Interviewer: The starting design is a nanobody against an electron transfer flavoprotein subunit alpha/FixB family protein from Betaproteobacteria.

Target: MKHILVIAKHNQAEALRVAAGLTLLNDAVRVIVPGPLAQTPAVTEQTEVLDFAEVPCEELADAPAPAAVIATAILESQVLYVI

Starting nanobody: QVQLQESGGGLVQPGGSLRLSCAASGRTFNNFLLGWFRQAPGKGREFVASIRWLSLVTDYTDSVKGRFTISRDNAKNTMYLQMNNLKPEDTATYYCARRRIGRDSRDESDYIHWGQGTQVTVSS

Computed backbone of the complex, before any changes:
């Protein structure tokens, strides 16, 4: 079991879709969205898939010290995807 | 599927304190967006507090600010609600729940898994 972090930086729908697919390999997947989650059908569809798959996902748009939160998550992870 | 189990409820006098726990099970690295709701007899469930999983940002309904503190211990997959200076109006069944992915929300329809509840009674 690998600890995988997906950072949804550039294309949220694609990043979330990739994260959902990575769970099929029995790895521990976590998602960070640095900006606000888009309220588009494409993104909403993927957040529903992640909810069903019980994949943690948090947006950091208004969180204090988001860089520090991201850095800690990276250090806890063995594989990183930035999409 | 995640399972949530509340504990720590009881009978306490006004001004007293209780600490509620919400243990999550079903995965080794089970980290969720979590919140507390409460329901007094004959009333709807109302939002109490929430905590984000990673940033640990908290939100509280106005009537509990300064008295209640939500926290979590991710190593134990447990969320806590420390309730100080309890008042009779805090009497309710307290539920923990997992929030769906999305914006912060106090709306119970945005919470998708619920525990069974633990009773808190504040009475002189």
């Amino acid at each position: 079991m690998k600890h995988i972090l997906v950072i949804a930086k550039h294309n949220q729908a694609e990043a979330l879709r990739v994260a959902a697919g990575l769970t099929l390999l029995n790895d521990a997947v976590r998602v960070i969205v640095p900006g606000p989650l888009a309220q588009t059908p494409a993104v909403t569809e993927q957040t529903e898939v992640l909810d069903f798959a019980e994949v943690p996902c948090e947006e950091l748009a208004d969180a204090p010290a988001p860089a520090a939160v991201i850095a800690t998550a990276i250090l806890e992870s063995q594989v990183l995807y930035v999409i | 599927q995640v399972q949530l189990q509340e504990s720590g409820g009881g009978l306490v006098q006004p001004g007293g304190s209780l600490r509620l726990s919400c243990a999550a099970s079903g995965r080794t690295f089970n980290n969720f967006l979590l919140g507390w709701f409460r329901q007094a007899p004959g009333k709807g469930r109302e939002f109490v507090a929430s905590i984000r999983w990673l940033s640990l940002v908290t939100d509280y309904t106005d009537s509990v600010k300064g008295r209640f503190t939500i926290s979590r211990d991710n190593a134990k997959n447990t969320m806590y609600l420390q309730m100080n200076n309890l008042k009779p109006e805090d009497t309710a069944t307290y539920y923990c729940a997992r929030r769906r992915i999305g914006r912060d929300s106090r709306d119970e329809s945005d919470y998708i898994h619920w525990g069974q509840g633990t009773q808190v009674t504040v009475s002189s």

How does it sit?

Designer: All structures and outcomes here are computed predictions, plausible but unconfirmed by measurement. Numbering is sequential along each chain.

In the binder's CDR1 loop, Phe29 rests against target His3 and Ala28. In CDR2, the backbones of Trp53, Leu54 and Ser55 hydrogen-bond to target Glu58. In CDR3, Arg98 forms a salt bridge with target Asp51, while Ile101 nestles among target Thr47, Leu50, Asp51 and Cys57.

Interviewer: Relative to the start, is Ser55Lys, in CDR2, predicted to bind tighter or looser?

Designer: Looser. Serine bonds to target Glu58 through both hydroxyl and backbone. Lysine, despite its complementary charge, keeps neither bond. The pose shifts, and its backbone bonds to target Glu48 instead.

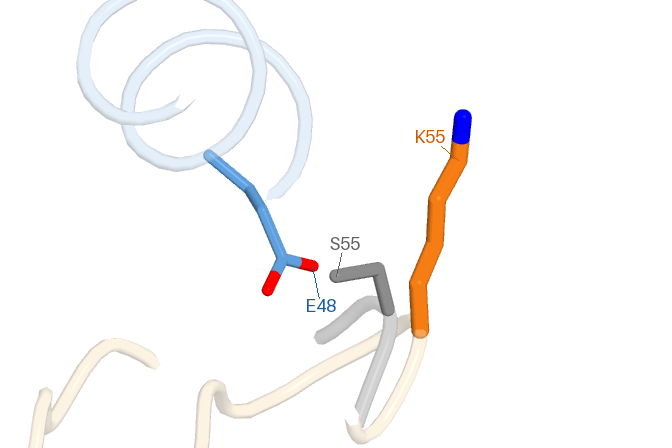
Ser55Lys near target Glu48, with the old binder laid onto the new pose, the old side chain gray, the new orange and target residues blue. The close-ups each come from a single predicted structure, whose polar contacts are dashed; some don't hold up in repeat predictions, and the text doesn't count them.

Interviewer: Is Arg100Asn, in CDR3, expected to enhance or reduce affinity?

Designer: It is expected to reduce it. Either residue only grazes target Asp51, but binder Arg98 loses its bond to that residue's backbone, and binder Phe29 leaves target His3. The cost seems indirect.

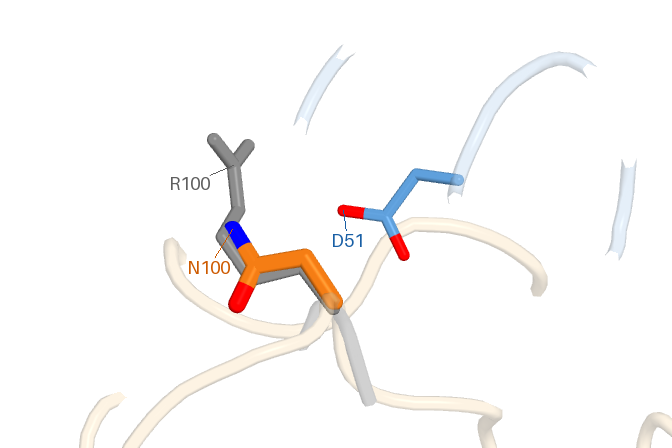
Arg100Asn beside target Asp51.

Interviewer: With Gly102Leu, also in CDR3, would predicted binding suffer?

Designer: Yes, badly. Leucine presses against target Leu37, which glycine hardly reaches, but binder Arg98 and Ile101 lose hydrogen bonds to target Asp51. The added bulk probably displaces the loop.

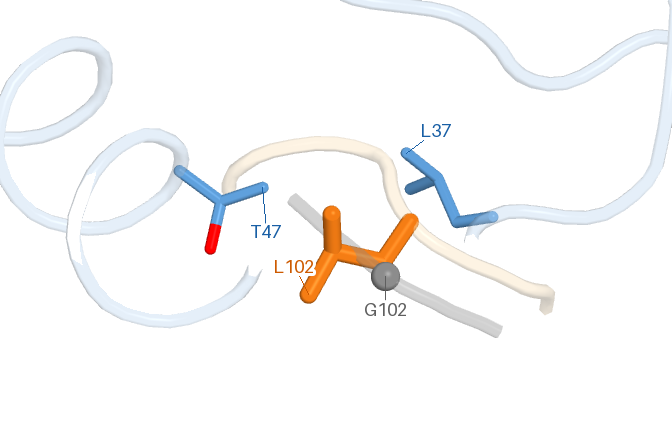
Gly102Leu with target Leu37 and Thr47.

Interviewer: Is the Ser55Thr candidate modelled as a tighter or looser binder?

Designer: Looser. Threonine keeps serine's bonds to target Glu58 and adds contact with target Ala63, but binder Val57 comes off target Pro64. Even an extra methyl group may disturb the fit.

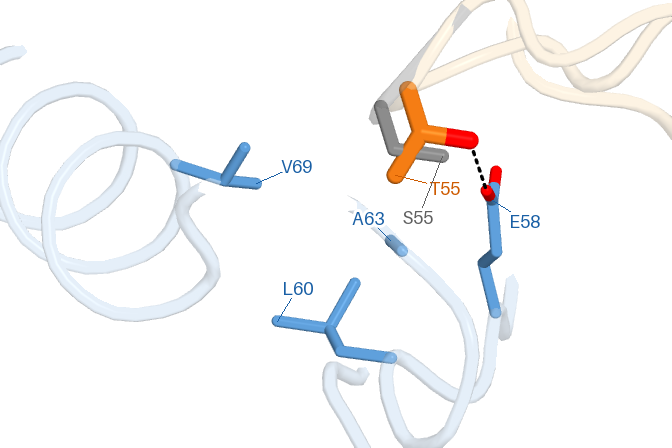
Ser55Thr with target Glu58, Leu60, Ala63 and Val69.

Interviewer: Should we expect Ile101Val, in CDR3, to raise or lower affinity?

Designer: Expect it to lower affinity. Valine keeps most of isoleucine's contacts but, one carbon shorter, no longer reaches target Leu50. That lost hydrophobic packing is the likely cost.

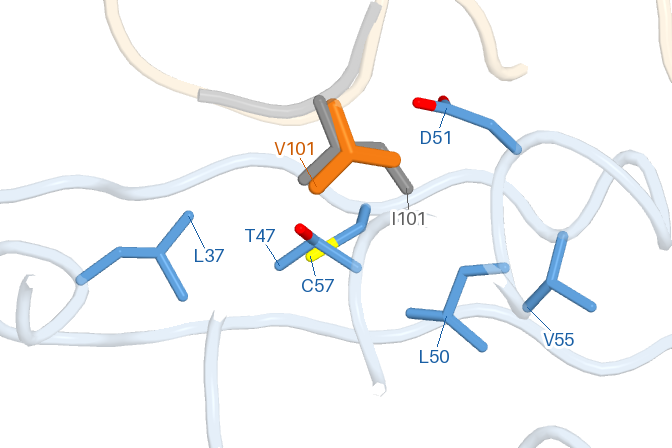
Ile101Val among target Thr47, Leu50, Asp51 and Cys57.

Interviewer: Would Arg98Met, in the same loop, hurt binding?

Designer: Yes, the predicted loss is large. Uncharged methionine cannot replace arginine's salt bridge and hydrogen bond with target Asp51. That explanation is an inference, since this candidate has no reliable pose.

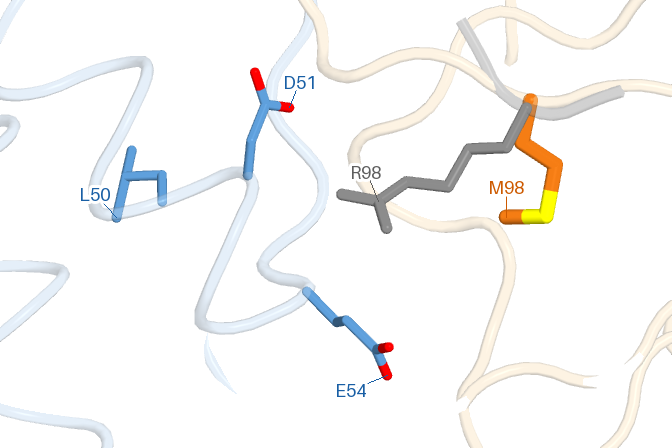
Arg98Met laid onto the earlier pose, near target Leu50, Asp51 and Glu54.

Interviewer: Does Ile101Lys come out tighter or looser?

Designer: Far looser, in the prediction. Isoleucine's packing disappears, and lysine merely brushes target Asp51. A charged side chain seems unsuited to this partly hydrophobic patch, and new contact between binder Arg103 and target Glu59 does not compensate.

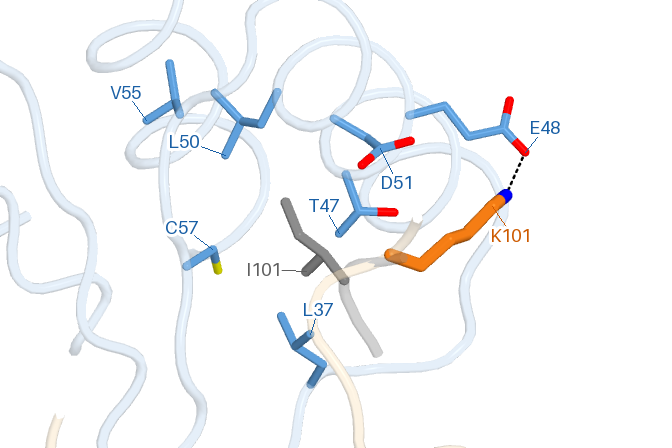
Ile101Lys with target Thr47, Leu50, Asp51 and Cys57.

Interviewer: Is Gly102Val expected to be affinity-enhancing or affinity-reducing?

Designer: It is expected to be strongly reducing. Glycine lies just within reach of target Leu37, whereas the valine candidate cannot be placed with confidence. The loop may need glycine's small size or backbone freedom.

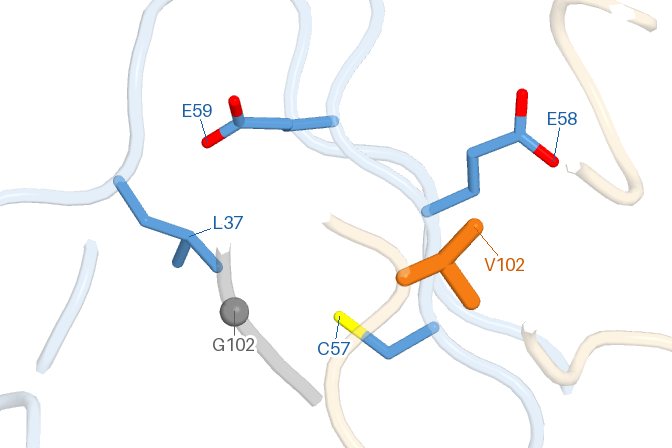
Gly102Val laid onto the earlier pose, near target Leu37, Cys57, Glu58 and Glu59.

Interviewer: If Ser55Gln were made, would modelled binding suffer?

Designer: Yes. Glutamine can form hydrogen bonds, yet it loses serine's bonds to target Glu58 and finds no lasting partner. Taken with lysine and threonine, it suggests that this position needs a small side chain.

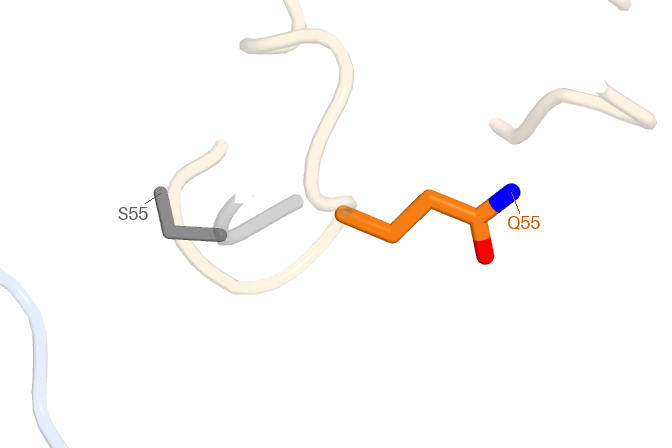
Ser55Gln, with the old binder laid onto the new pose and no target residue close enough to draw.

Interviewer: Is Leu54Ala, in CDR2, predicted to be tighter or looser?

Designer: Tighter, so it becomes the current lead. Alanine gives up leucine's packing against target Ile32, Val69 and Ala73 but keeps the backbone bond to target Glu58. Binder Trp53 now reaches target Ile32, so trimming the leucine may let its neighbour settle in.

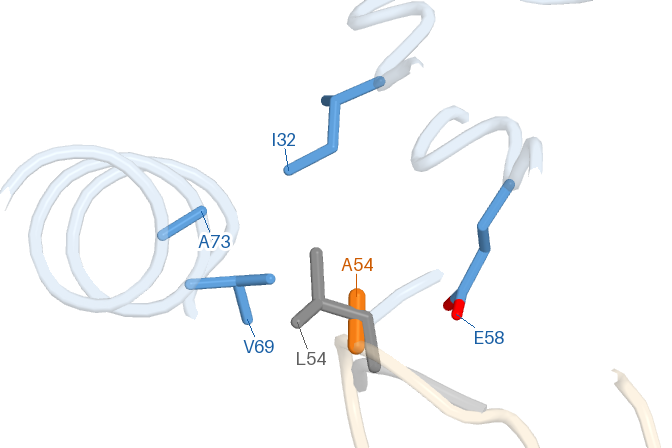
Leu54Ala with target Ile32, Glu58, Val69 and Ala73.

Interviewer: On that lead, should Asn30Lys, in CDR1, enhance or reduce affinity?

Designer: It is expected to reduce it. Neither residue holds a steady contact with the target, so the contacts leave this unexplained.

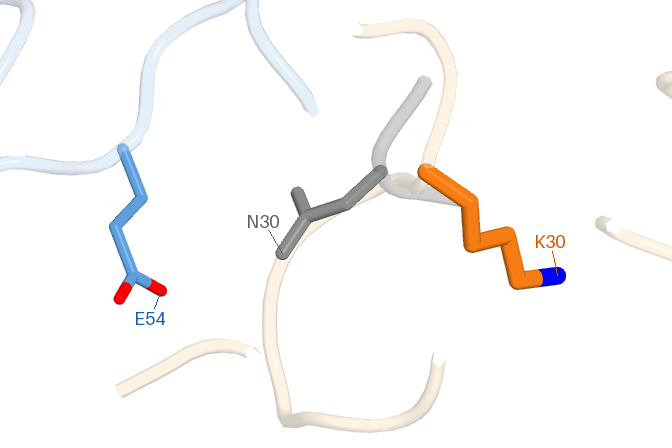
Asn30Lys with target Glu54.

Interviewer: Would Arg27Asn, also in CDR1, harm binding?

Designer: No, predicted binding improves. Arginine has no stable contact, and asparagine only skims target Met1 and Ala28. However, binder Phe29 gains packing against target Ile4 and a backbone bond to target Arg30, while binder Asn30 meets target Pro56. The loop apparently seats better. The current lead now carries Leu54Ala and Arg27Asn.

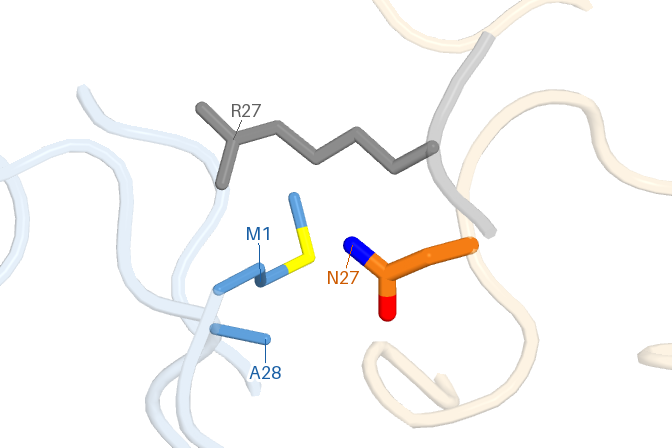
Arg27Asn near target Met1 and Ala28, with the old binder laid onto the new pose.

Interviewer: Against the current lead, is Ile101Leu tighter or looser?

Designer: Much looser, as modelled. Leucine keeps all of isoleucine's partners. Elsewhere, binder Leu33 loses contact with target Glu58, while binder Arg103 gains a salt bridge to target Glu59. Branching may matter, but the contacts hardly explain so large a drop.

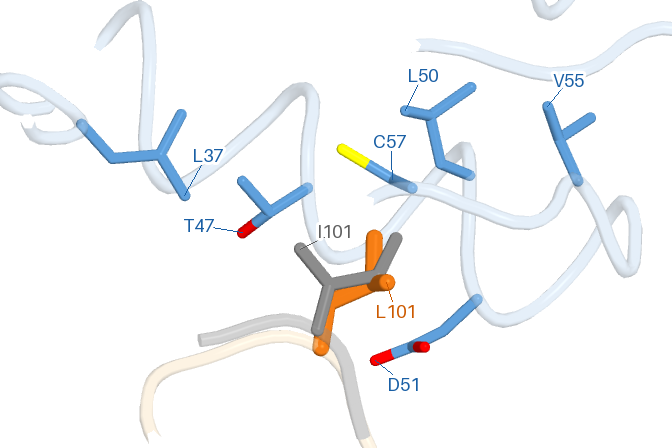
Ile101Leu among target Thr47, Leu50, Asp51 and Cys57.

Interviewer: Is Phe29Tyr, in CDR1, expected to strengthen or weaken binding?

Designer: It is expected to weaken it. Tyrosine bonds to the backbone of target Ile4 but loses contact with target Ser77 and the backbone bond to target Arg30. Binder Trp53 also leaves target Arg30, Ile32 and Pro56, so accommodating the hydroxyl may unsettle CDR2.

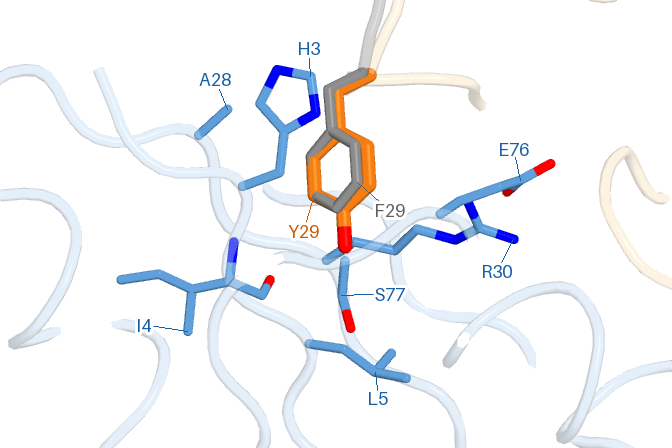
Phe29Tyr with target His3, Ile4, Ala28, Arg30 and Ser77.

Interviewer: Would binding suffer with Ala54Arg, back in CDR2?

Designer: Yes, the prediction is far worse. Alanine contributes a backbone bond to target Glu58, while arginine yields no trustworthy pose. A long, charged side chain probably fits poorly by hydrophobic target Ile32 and Val69.

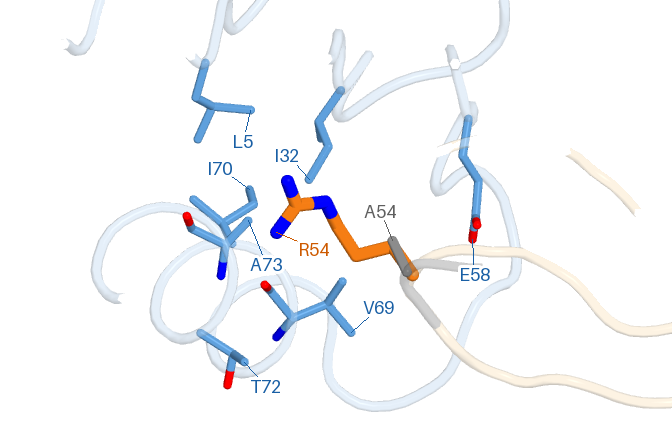
Ala54Arg laid onto the earlier pose, near target Ile32, Glu58, Val69 and Ala73.

Interviewer: Is Asn27Thr, in CDR1, computed to bind tighter or looser?

Designer: Looser. The light contact moves from target Met1 and Ala28 to target Glu54. Although nearby binder residues gain contacts, binder Phe29 loses target Ile4 and Val29 and its bond to target Arg30. Position 27 again seems to act through the loop's seating.

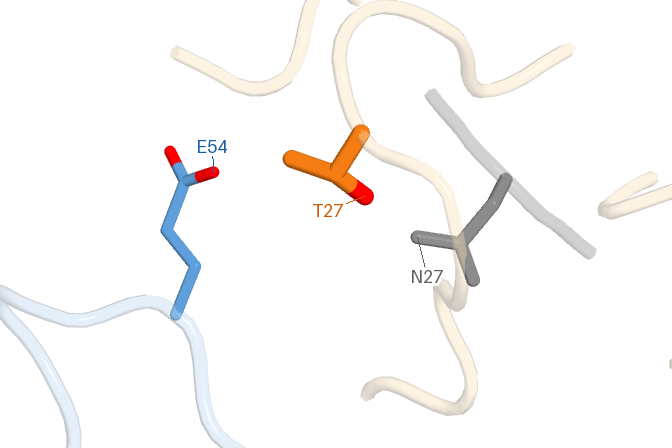
Asn27Thr near target Glu54, with the old binder laid onto the new pose.

Interviewer: Should Ile101Met, in CDR3, raise or lower affinity?

Designer: It is expected to lower it sharply. Methionine still lies against target Thr47, Leu50 and Cys57, but loses both packing and backbone bonding with target Asp51. A flexible chain may brace the loop less well than isoleucine.

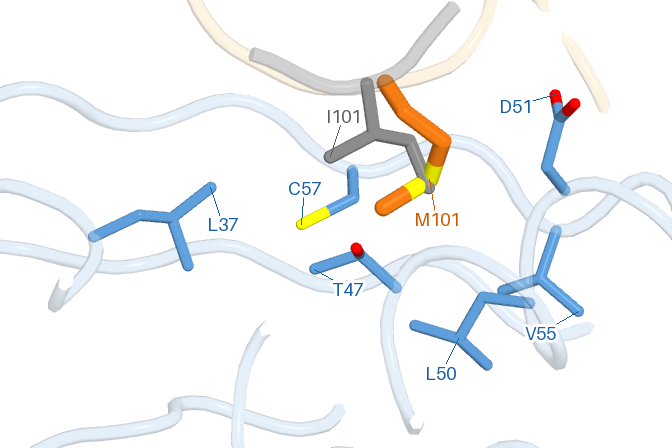
Ile101Met among target Thr47, Leu50, Asp51 and Cys57.

Interviewer: If Gly102Leu were made on the current lead, would predicted binding suffer?

Designer: Yes, severely. Glycine's glancing contacts give way to packing against target Leu37, Thr47 and Cys57, but binder Leu33 loses contact with target Glu58, and binder Trp53 its backbone bond there. The local gain appears to cost the wider fit.

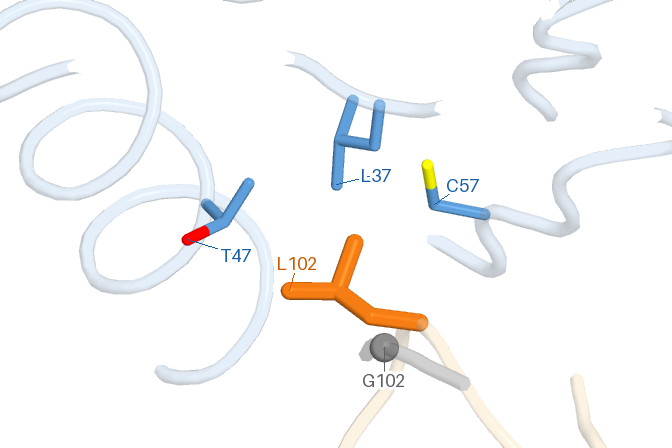
Gly102Leu with target Leu37, Thr47 and Cys57.

Interviewer: Which design is best overall?

Designer: The one carrying Leu54Ala and Arg27Asn. It is predicted to bind far better than the start, with a confidently modelled interface.

Final nanobody: QVQLQESGGGLVQPGGSLRLSCAASGNTFNNFLLGWFRQAPGKGREFVASIRWASLVTDYTDSVKGRFTISRDNAKNTMYLQMNNLKPEDTATYYCARRRIGRDSRDESDYIHWGQGTQVTVSS

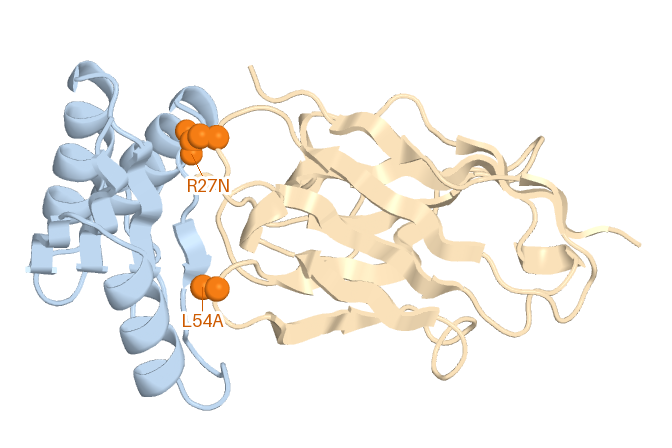
The final complex, target pale blue and binder pale orange, with the side chains from Arg27Asn and Leu54Ala as orange spheres.

Interviewer: What does this target want from a binder?

Designer: In CDR3, the predictions favor a positive Arg98 against target Asp51, isoleucine's particular hydrophobic shape at 101 against target Thr47, Leu50 and Cys57, and glycine at 102.

In CDR2, they favor backbone bonding to target Glu58, with a small Ala54, the compact hydroxyl of Ser55, and aromatic Trp53 across target Arg30, Ile32 and Pro56. In CDR1, they favor the plain ring of Phe29 by target His3 and Ile4, apparently helped by Asn27. They also favor keeping binder Asn30 and Arg100, for less clear reasons.

They argue against added bulk at binder positions 55 and 102, long positive side chains at 54 and 101, and a hydroxyl on the ring at 29. An extra contact at the edited residue is a poor guide here, because both improvements come with better contacts for its neighbours.